The target was large ribosomal subunit protein uL18 from bacteria.

Target sequence: MLKKVSKNTNRQGRHQRVRNKITGTSQRPRLNVYRSLNHIYAQVIDDVAGITLVAASTLDEAIKSQVEASGNQDAAKLVGELVGKRALEKGVSTVTFDRGGYIYHGRVKALADGAREAGLKF

Starting minibinder sequence: SREQALQDEIKYVIERVLLGYARRFQRLFDMQDYAERHGLSDRVKRRVRRALERLEREHMRDLRREVRKVKERWAAQ

Folding the sequences together gives this model.
Amino acid sequence: MLKKVSKNTNRQGRHQRVRNKITGTSQRPRLNVYRSLNHIYAQVIDDVAGITLVAASTLDEAIKSQVEASGNQDAAKLVGELVGKRALEKGVSTVTFDRGGYIYHGRVKALADGAREAGLKF
Amino acid sequence: SREQALQDEIKYVIERVLLGYARRFQRLFDMQDYAERHGLSDRVKRRVRRALERLEREHMRDLRREVRKVKERWAAQ
């Protein structure tokens, strides 16, 4: 019984309702990713202030002009690069990546790779 | 500038509309990933794909409508 109690006292390590690794602050905002069928969206969010600091998506004109299709990994990488560049321009260099339950491959991975290449750390 | 402020509002609208769809897309992509990993039938995979296509049409229709409202409001100023 005591083993179970000690595991419960480490709520940060076991408690899936705890959002400590997906809650963004002004110093370490949350990099959030959403996918639709043909698009991908990235936001850098300060959850404490309740605001989105920067965003990018395959709906941005800067991305649309560079791709023939918005639903692929190349487009997702460009979105990651753009949101990373925008975050750095706002003084944000370190984020917490929120996969939101998405499997880390495909467009989600490509976006993360692009953000890292732009200089974002996570 | 006026043009930058318009583009900022359009970005905000895109994010707001997306919030209304994000969980539904996540659920359907989870179903798609599950069907692929476990080799489910082509019929199941097609049903998931059709659901994604329908959701995308609904999402883009709502997005275009909301962006148009923003542009119309700015044009009237």
């Amino acid at each position: 019984m005591l083993k179970k109690v000690s595991k419960n006292t480490n709520r940060q390590g076991r408690h899936q309702r705890v959002r400590n690794k997906i809650t963004g602050t002004s110093q370490r905002p949350r990099l959030n990713v959403y996918r639709s069928l043909n698009h991908i969206y990235a936001q850098v969010i300060d959850d404490v202030a309740g605001i989105t600091l920067v965003a990018a998506s395959t709906l941005d004109e800067a991305i649309k002009s560079q791709v023939e299709a918005s639903g692929n990994q190349d487009a997702a990488k460009l979105v990651g690069e753009l949101v990373g560049k925008r975050a750095l321009e706002k003084g944000v260099s370190t984020v917490t990546f929120d996969r939101g339950g998405y499997i880390y491959h495909g467009r989600v991975k490509a976006l993360a790779d692009g953000a890292r290449e732009a200089g974002l750390k996570f | 500038s006026r043009e930058q402020a318009l583009q900022d509002e359009i970005k905000y609208v895109i994010e707001r509309v997306l919030l209304g769809y994000a969980r539904r897309f996540q659920r359907l992509f989870d179903m798609q990933d599950y069907a692929e990993r476990h080799g489910l039938s082509d019929r199941v995979k097609r049903r998931v794909r059709r659901a994604l296509e329908r959701l995308e049409r609904e999402h883009m229709r709502d997005l275009r409508r909301e962006v148009r409202k923003v542009k119309e409001r700015w044009a009237a100023q």

All structures and outcomes described here were predicted by computation, and none was measured in an experiment.

In the first candidate, E15M with L63M seemed to enhance predicted affinity greatly. On binder helix 1, E15 had rested against target Q43 and T52 and hydrogen-bonded to T52. Methionine gave up T52, kept Q43 and reached target Y34, Y41 and A55, a strand surface that plausibly suited a flexible, nonpolar chain. On binder helix 2, M63 touched target L59 as leucine had. The contacts pointed to position 15, but neither mutation was tested alone. Both entered the baseline.

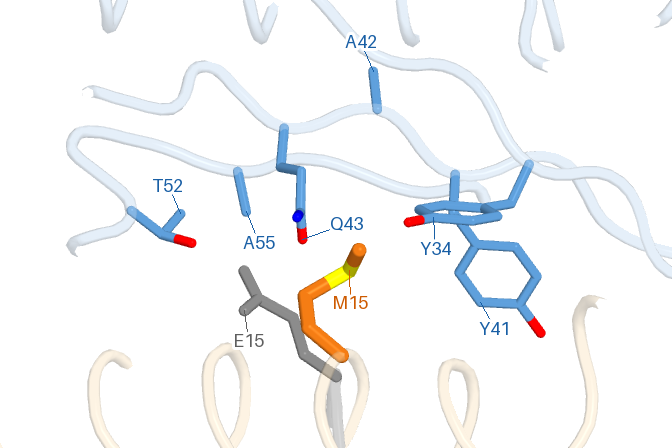
E15M, with the old side chain in gray, the new one in orange, and target Y34, Y41, A42, Q43, T52 and A55 in blue. Here and below, any dashes link polar atoms that lie close in one sampled model; the description keeps to bonds found in a majority of the models.

For A22F with H59E, the computed verdict was a severely impaired binder. Binder A22 had sat against target Y34, and binder H59 against target Y41, but the variant could not be placed reliably. A phenyl ring may have been too large for the alanine's space, or a carboxylate unwelcome beside the tyrosine ring. The baseline was retained.

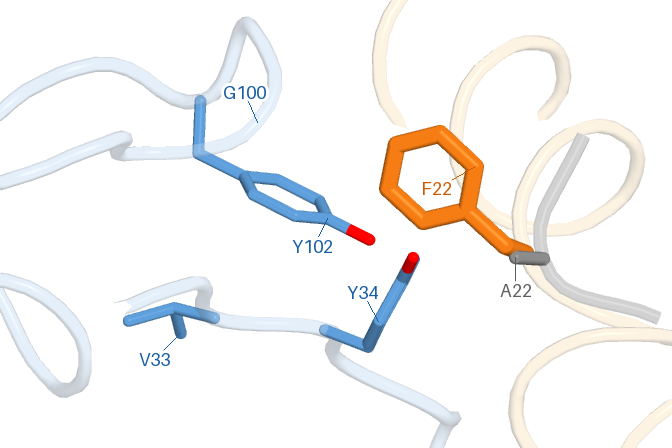
A22F laid onto the earlier design's pose, near target V33, Y34, G100 and Y102.

Applied to the baseline, E53V was predicted to be roughly neutral for binding. Glutamate and valine at this helix 2 position both leaned on target L37, suggesting that the contact needed only some side-chain carbon and no charge. The mutation was not carried forward.

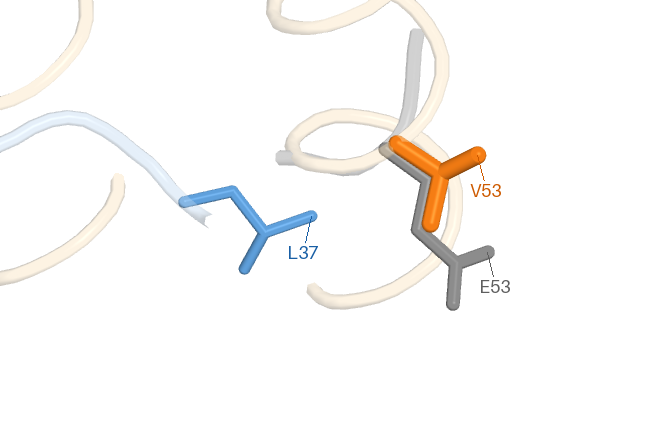
E53V beside target L37.

Q26L with E56Y seemed to diminish modelled affinity sharply. Binder Q26 had only grazed target G100, G101 and Y102. Binder E56 had nestled against a target loop, hydrogen-bonding to S36 and to the backbone of L37 and N38. No dependable pose emerged, and the pair was dropped. Loss of the glutamate's bonds was the likelier cause, although Q26L could not be excluded.

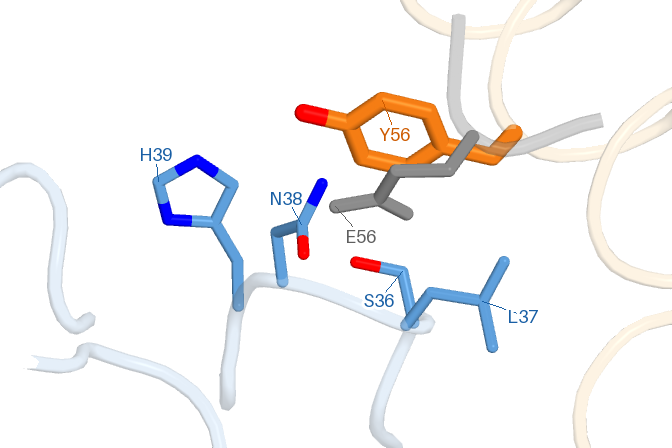
E56Y beside target S36, L37, N38 and H39.

The next candidate combined F29M and E56R, and the predicted verdict was a much poorer binder. Binder F29 had covered target R35, S36 and Y102, and methionine removed its flat ring. At binder position 56, arginine put a longer, positive hydrogen-bond donor where an acceptor had met the target loop. Either change could have explained the lack of a credible pose, and neither was kept.

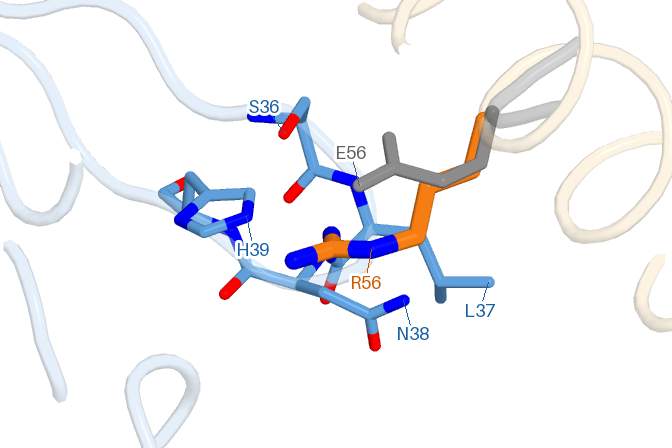
E56R laid onto the earlier design's pose, with target S36, L37, N38 and H39.

Together, K11E and F29A were predicted to be detrimental to binding. Binder K11 had lain against the similarly charged target R86. Glutamate formed a salt bridge with that arginine but came close to another like charge, target D60. Meanwhile, binder A29 merely brushed target R35, giving up the ring's broad contact. Binder Q26 gained a hydrogen bond to the backbone of target G100, and binder M60 met target L59. The lost aromatic packing, the new repulsion or both may have outweighed these gains, and the baseline stood.

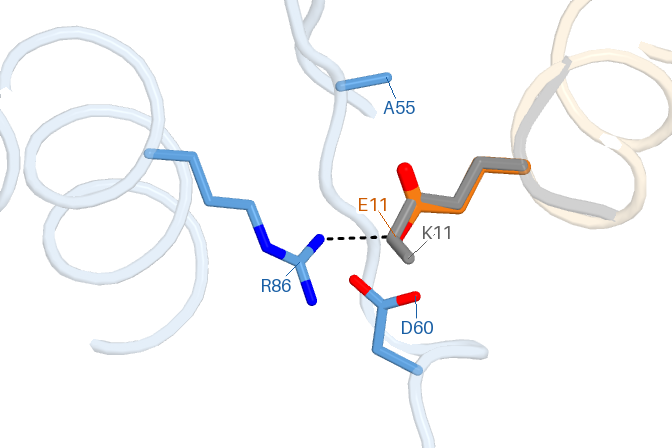
K11E, with the old binder laid onto the new pose, near target A55, D60 and R86.

F25Q with E56Q appeared to lower predicted affinity steeply. Binder F25 had lain across target S36 and L37, on the loop held by binder E56. Glutamine made position 25 polar, while at position 56 it preserved glutamate's length but removed the charge and exchanged an acceptor for a donor. Both changes could have loosened the hold on this loop. The candidate had no convincing placement and was set aside.

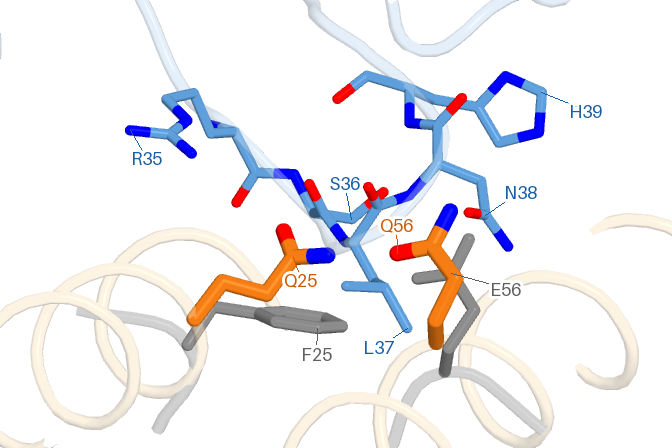
E56Q and F25Q laid onto the earlier design's pose, with target R35, S36, L37, N38 and H39.

For E56N alone, the modelled verdict was a greatly impaired binder. No trustworthy pose remained, so a change at this position was enough by itself to undo the predicted complex. Backbone amides in a loop are good partners for a carboxylate, and the shorter, neutral asparagine probably could not reproduce glutamate's bonds to target S36, L37 and N38. The baseline kept E56.

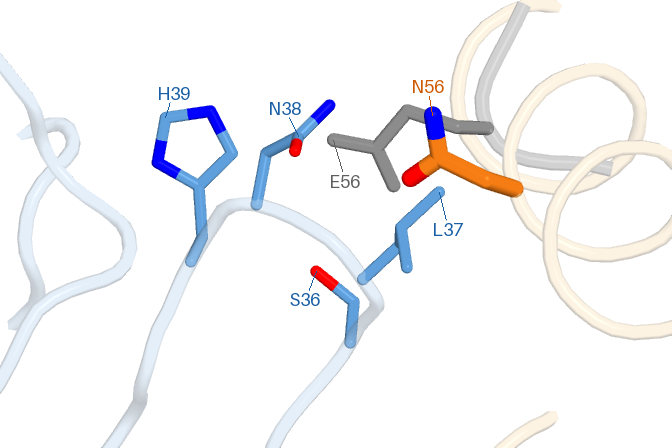
E56N beside target S36, L37, N38 and H39.

Applied jointly, Y12L and D33N were predicted to be beneficial for binding. On binder helix 1, L12 touched target T52 as tyrosine had, while N33 lost the aspartate's contact with target I103. Elsewhere, binder E56 gained a hydrogen bond to target N38, binder H59 gained one to target Y41, and binder M60 shifted from target H39 to L59. The local contacts did not explain the improvement, which may have come from a resettling of helix 2. Both mutations joined the baseline.

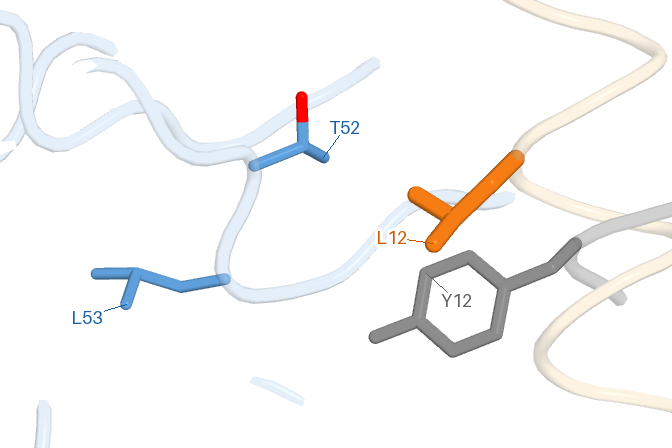
Y12L beside target T52 and L53.

L18E seemed to reduce computed affinity drastically. Binder L18 had pressed against target Y34 and Y41, and glutamate occupied the same place, where its charge probably paid heavily for being withdrawn from water. The disturbance also spread: binder M15 lost target Y34, and binder E56 lost hydrogen bonds to target N38 and the L37 backbone. Leucine was retained.

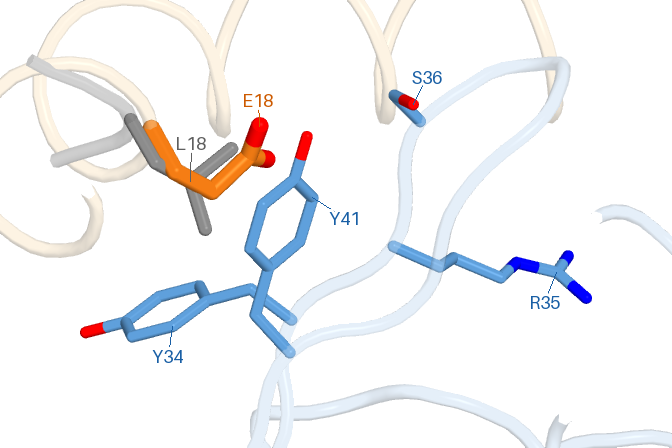
L18E among target Y34, R35, S36 and Y41.

The E56H candidate received the predicted verdict of a far weaker binder. Baseline E56 had bonded to target S36 and N38 and to the backbone of L37 and N38, whereas the variant found no reliable pose. Histidine can form hydrogen bonds, but its ring presumably matched neither the geometry nor the charge of the carboxylate. The baseline was unchanged.

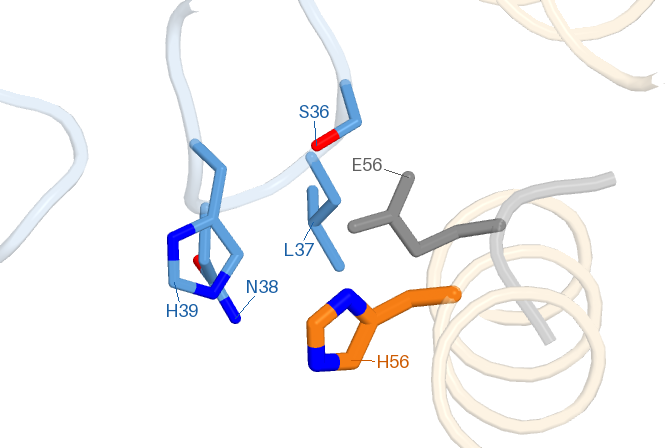
E56H beside target S36, L37, N38 and H39.

Introduced alone, K11A was predicted to be highly beneficial for binding. Alanine removed the positive charge beside target R86 and only skimmed target A55, D60 and R86. Its neighbours on helix 1 then engaged: binder D8 formed a salt bridge with target R86, binder Q4 hydrogen-bonded to target E89, and binder L12 reached target V54. Relief of repulsion was the likely reason. With both an arginine and an aspartate nearby on the target, a small neutral residue avoided the conflict that lysine and glutamate had each met. This candidate became the baseline.

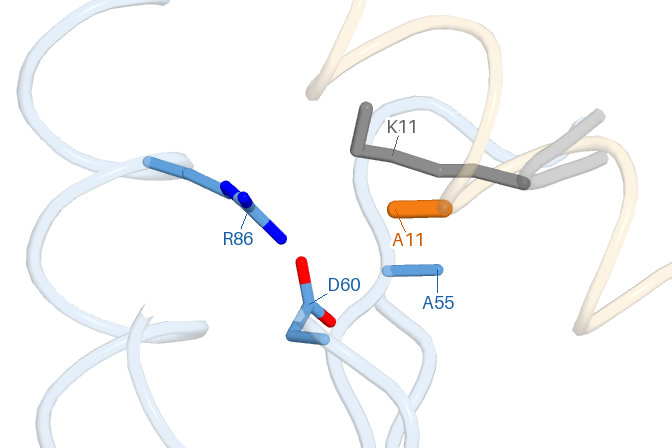
K11A near target A55, D60 and R86.

M15H with H59S seemed to diminish expected affinity greatly. Binder M15 had spanned target Y34, Y41, A42, Q43 and A55. Histidine instead touched Q43 and hydrogen-bonded to target T52, much as the starting glutamate had, again suggesting that this bond was a poor exchange for nonpolar packing. Binder S59 lost the histidine's light touch on target S36 and Y41 and may have shared responsibility. Among other shifts, binder Q4 parted from target E89 and binder F25 from target L37. Neither mutation was adopted.

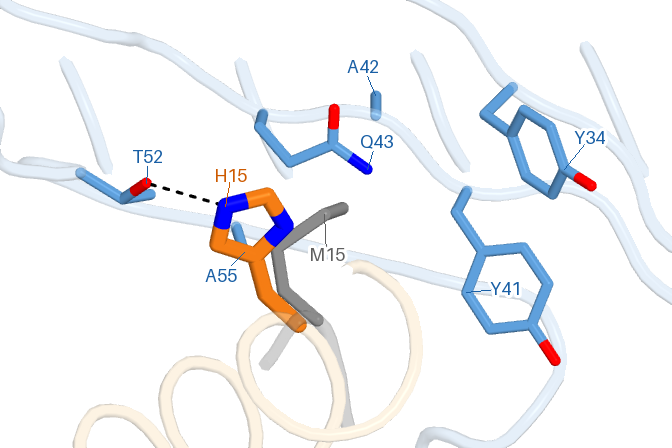
M15H among target Y34, Y41, A42, Q43, T52 and A55.

For D8N with I14R, the computed verdict was an approximately equivalent binder. Binder N8 replaced the salt bridge to target R86 with a hydrogen bond. Binder I14 had contacted target Y41 and L59, whereas arginine left Y41, stayed against L59 and bonded to its backbone. Binder M63 moved from target L59 to Y41. These exchanges may have balanced, and the baseline stayed as it was.

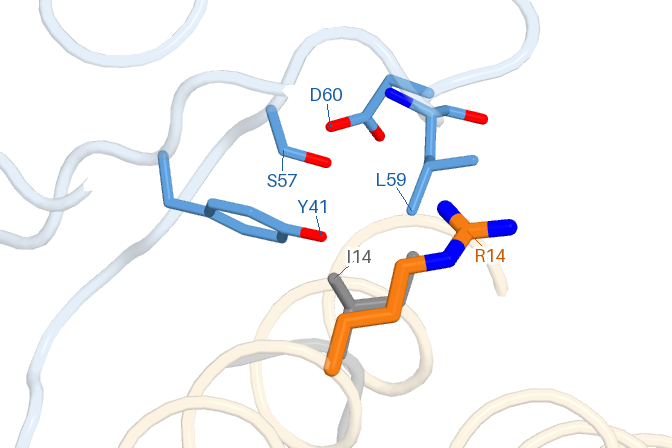
I14R near target Y41, S57, L59 and D60.

Applied to the baseline, I14K with E72R was predicted to be strongly detrimental to binding. Binder K14 behaved like the arginine before it, leaving target Y41 and bonding to the backbone of target L59. Binder position 72 had no persistent target contact before or after. Binder D8 lost its salt bridge to target R86 and binder Q26 its hydrogen bond to target Y102, although binder H59 settled against target Y41. The contacts did not fully explain so large a difference from the preceding candidate. The pair was discarded.

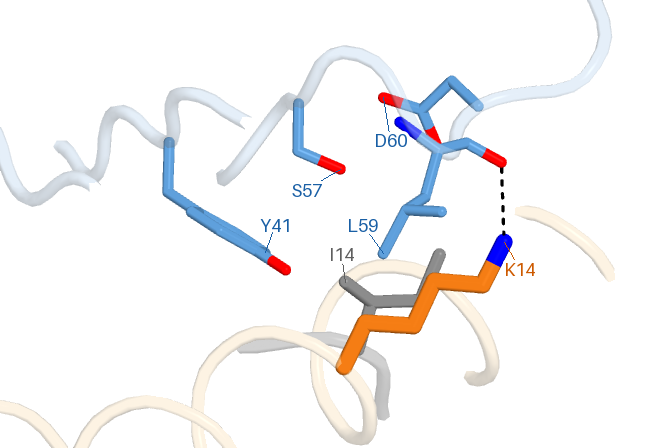
I14K near target Y41, S57, L59 and D60.

F29I with E56F seemed to weaken predicted affinity severely. Isoleucine replaced the binder ring lying on target R35 and S36, and phenylalanine at binder position 56 offered no side-chain hydrogen bonds to the target loop. The absence of a dependable pose matched every other replacement of E56, though the share due to F29I was unresolved. Neither was kept.

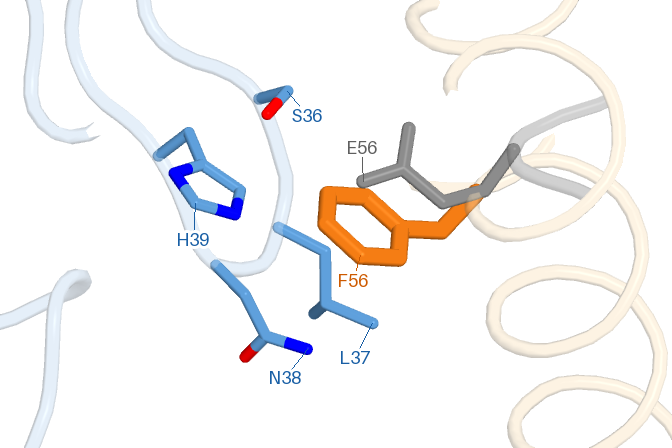
E56F beside target S36, L37, N38 and H39.

The best design overall carried K11A, Y12L, E15M, D33N and L63M. It ranked far above the start, and its interface was predicted with confidence.

Final sequence: SREQALQDEIALVIMRVLLGYARRFQRLFDMQNYAERHGLSDRVKRRVRRALERLEREHMRDMRREVRKVKERWAAQ

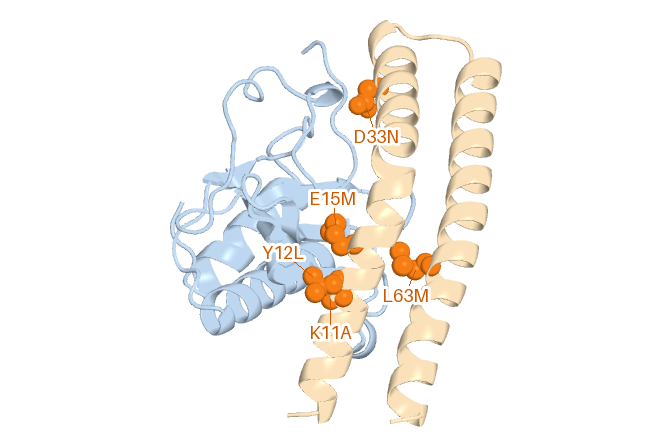
The whole final complex, with the target in pale blue, the binder in pale orange and the side chains that differ from the start as orange spheres.

The predictions favored, most consistently, glutamate at binder position 56, hydrogen-bonded to the target loop from S36 to N38. Every candidate with an amide, aromatic or basic residue there fared far worse, and asparagine and histidine did so without a second mutation. Over target Y34 and Y41, they favored a nonpolar face on helix 1, with leucine at 18 and, on the evidence of paired mutations, methionine at 15 and a small residue at 22. Binder F25 and F29 lay along target R35 to L37 and appeared worth preserving, although neither was changed alone.

Near target R86 and D60, the predictions favored a small, uncharged residue at binder position 11, apparently freeing binder D8 to pair with the arginine. Binder position 53 tolerated valine, while basic residues at 14 gave mixed results and no gain over isoleucine. The changes to avoid were replacing binder E56, placing a carboxylate against the target's tyrosines and setting a positive charge beside target R86.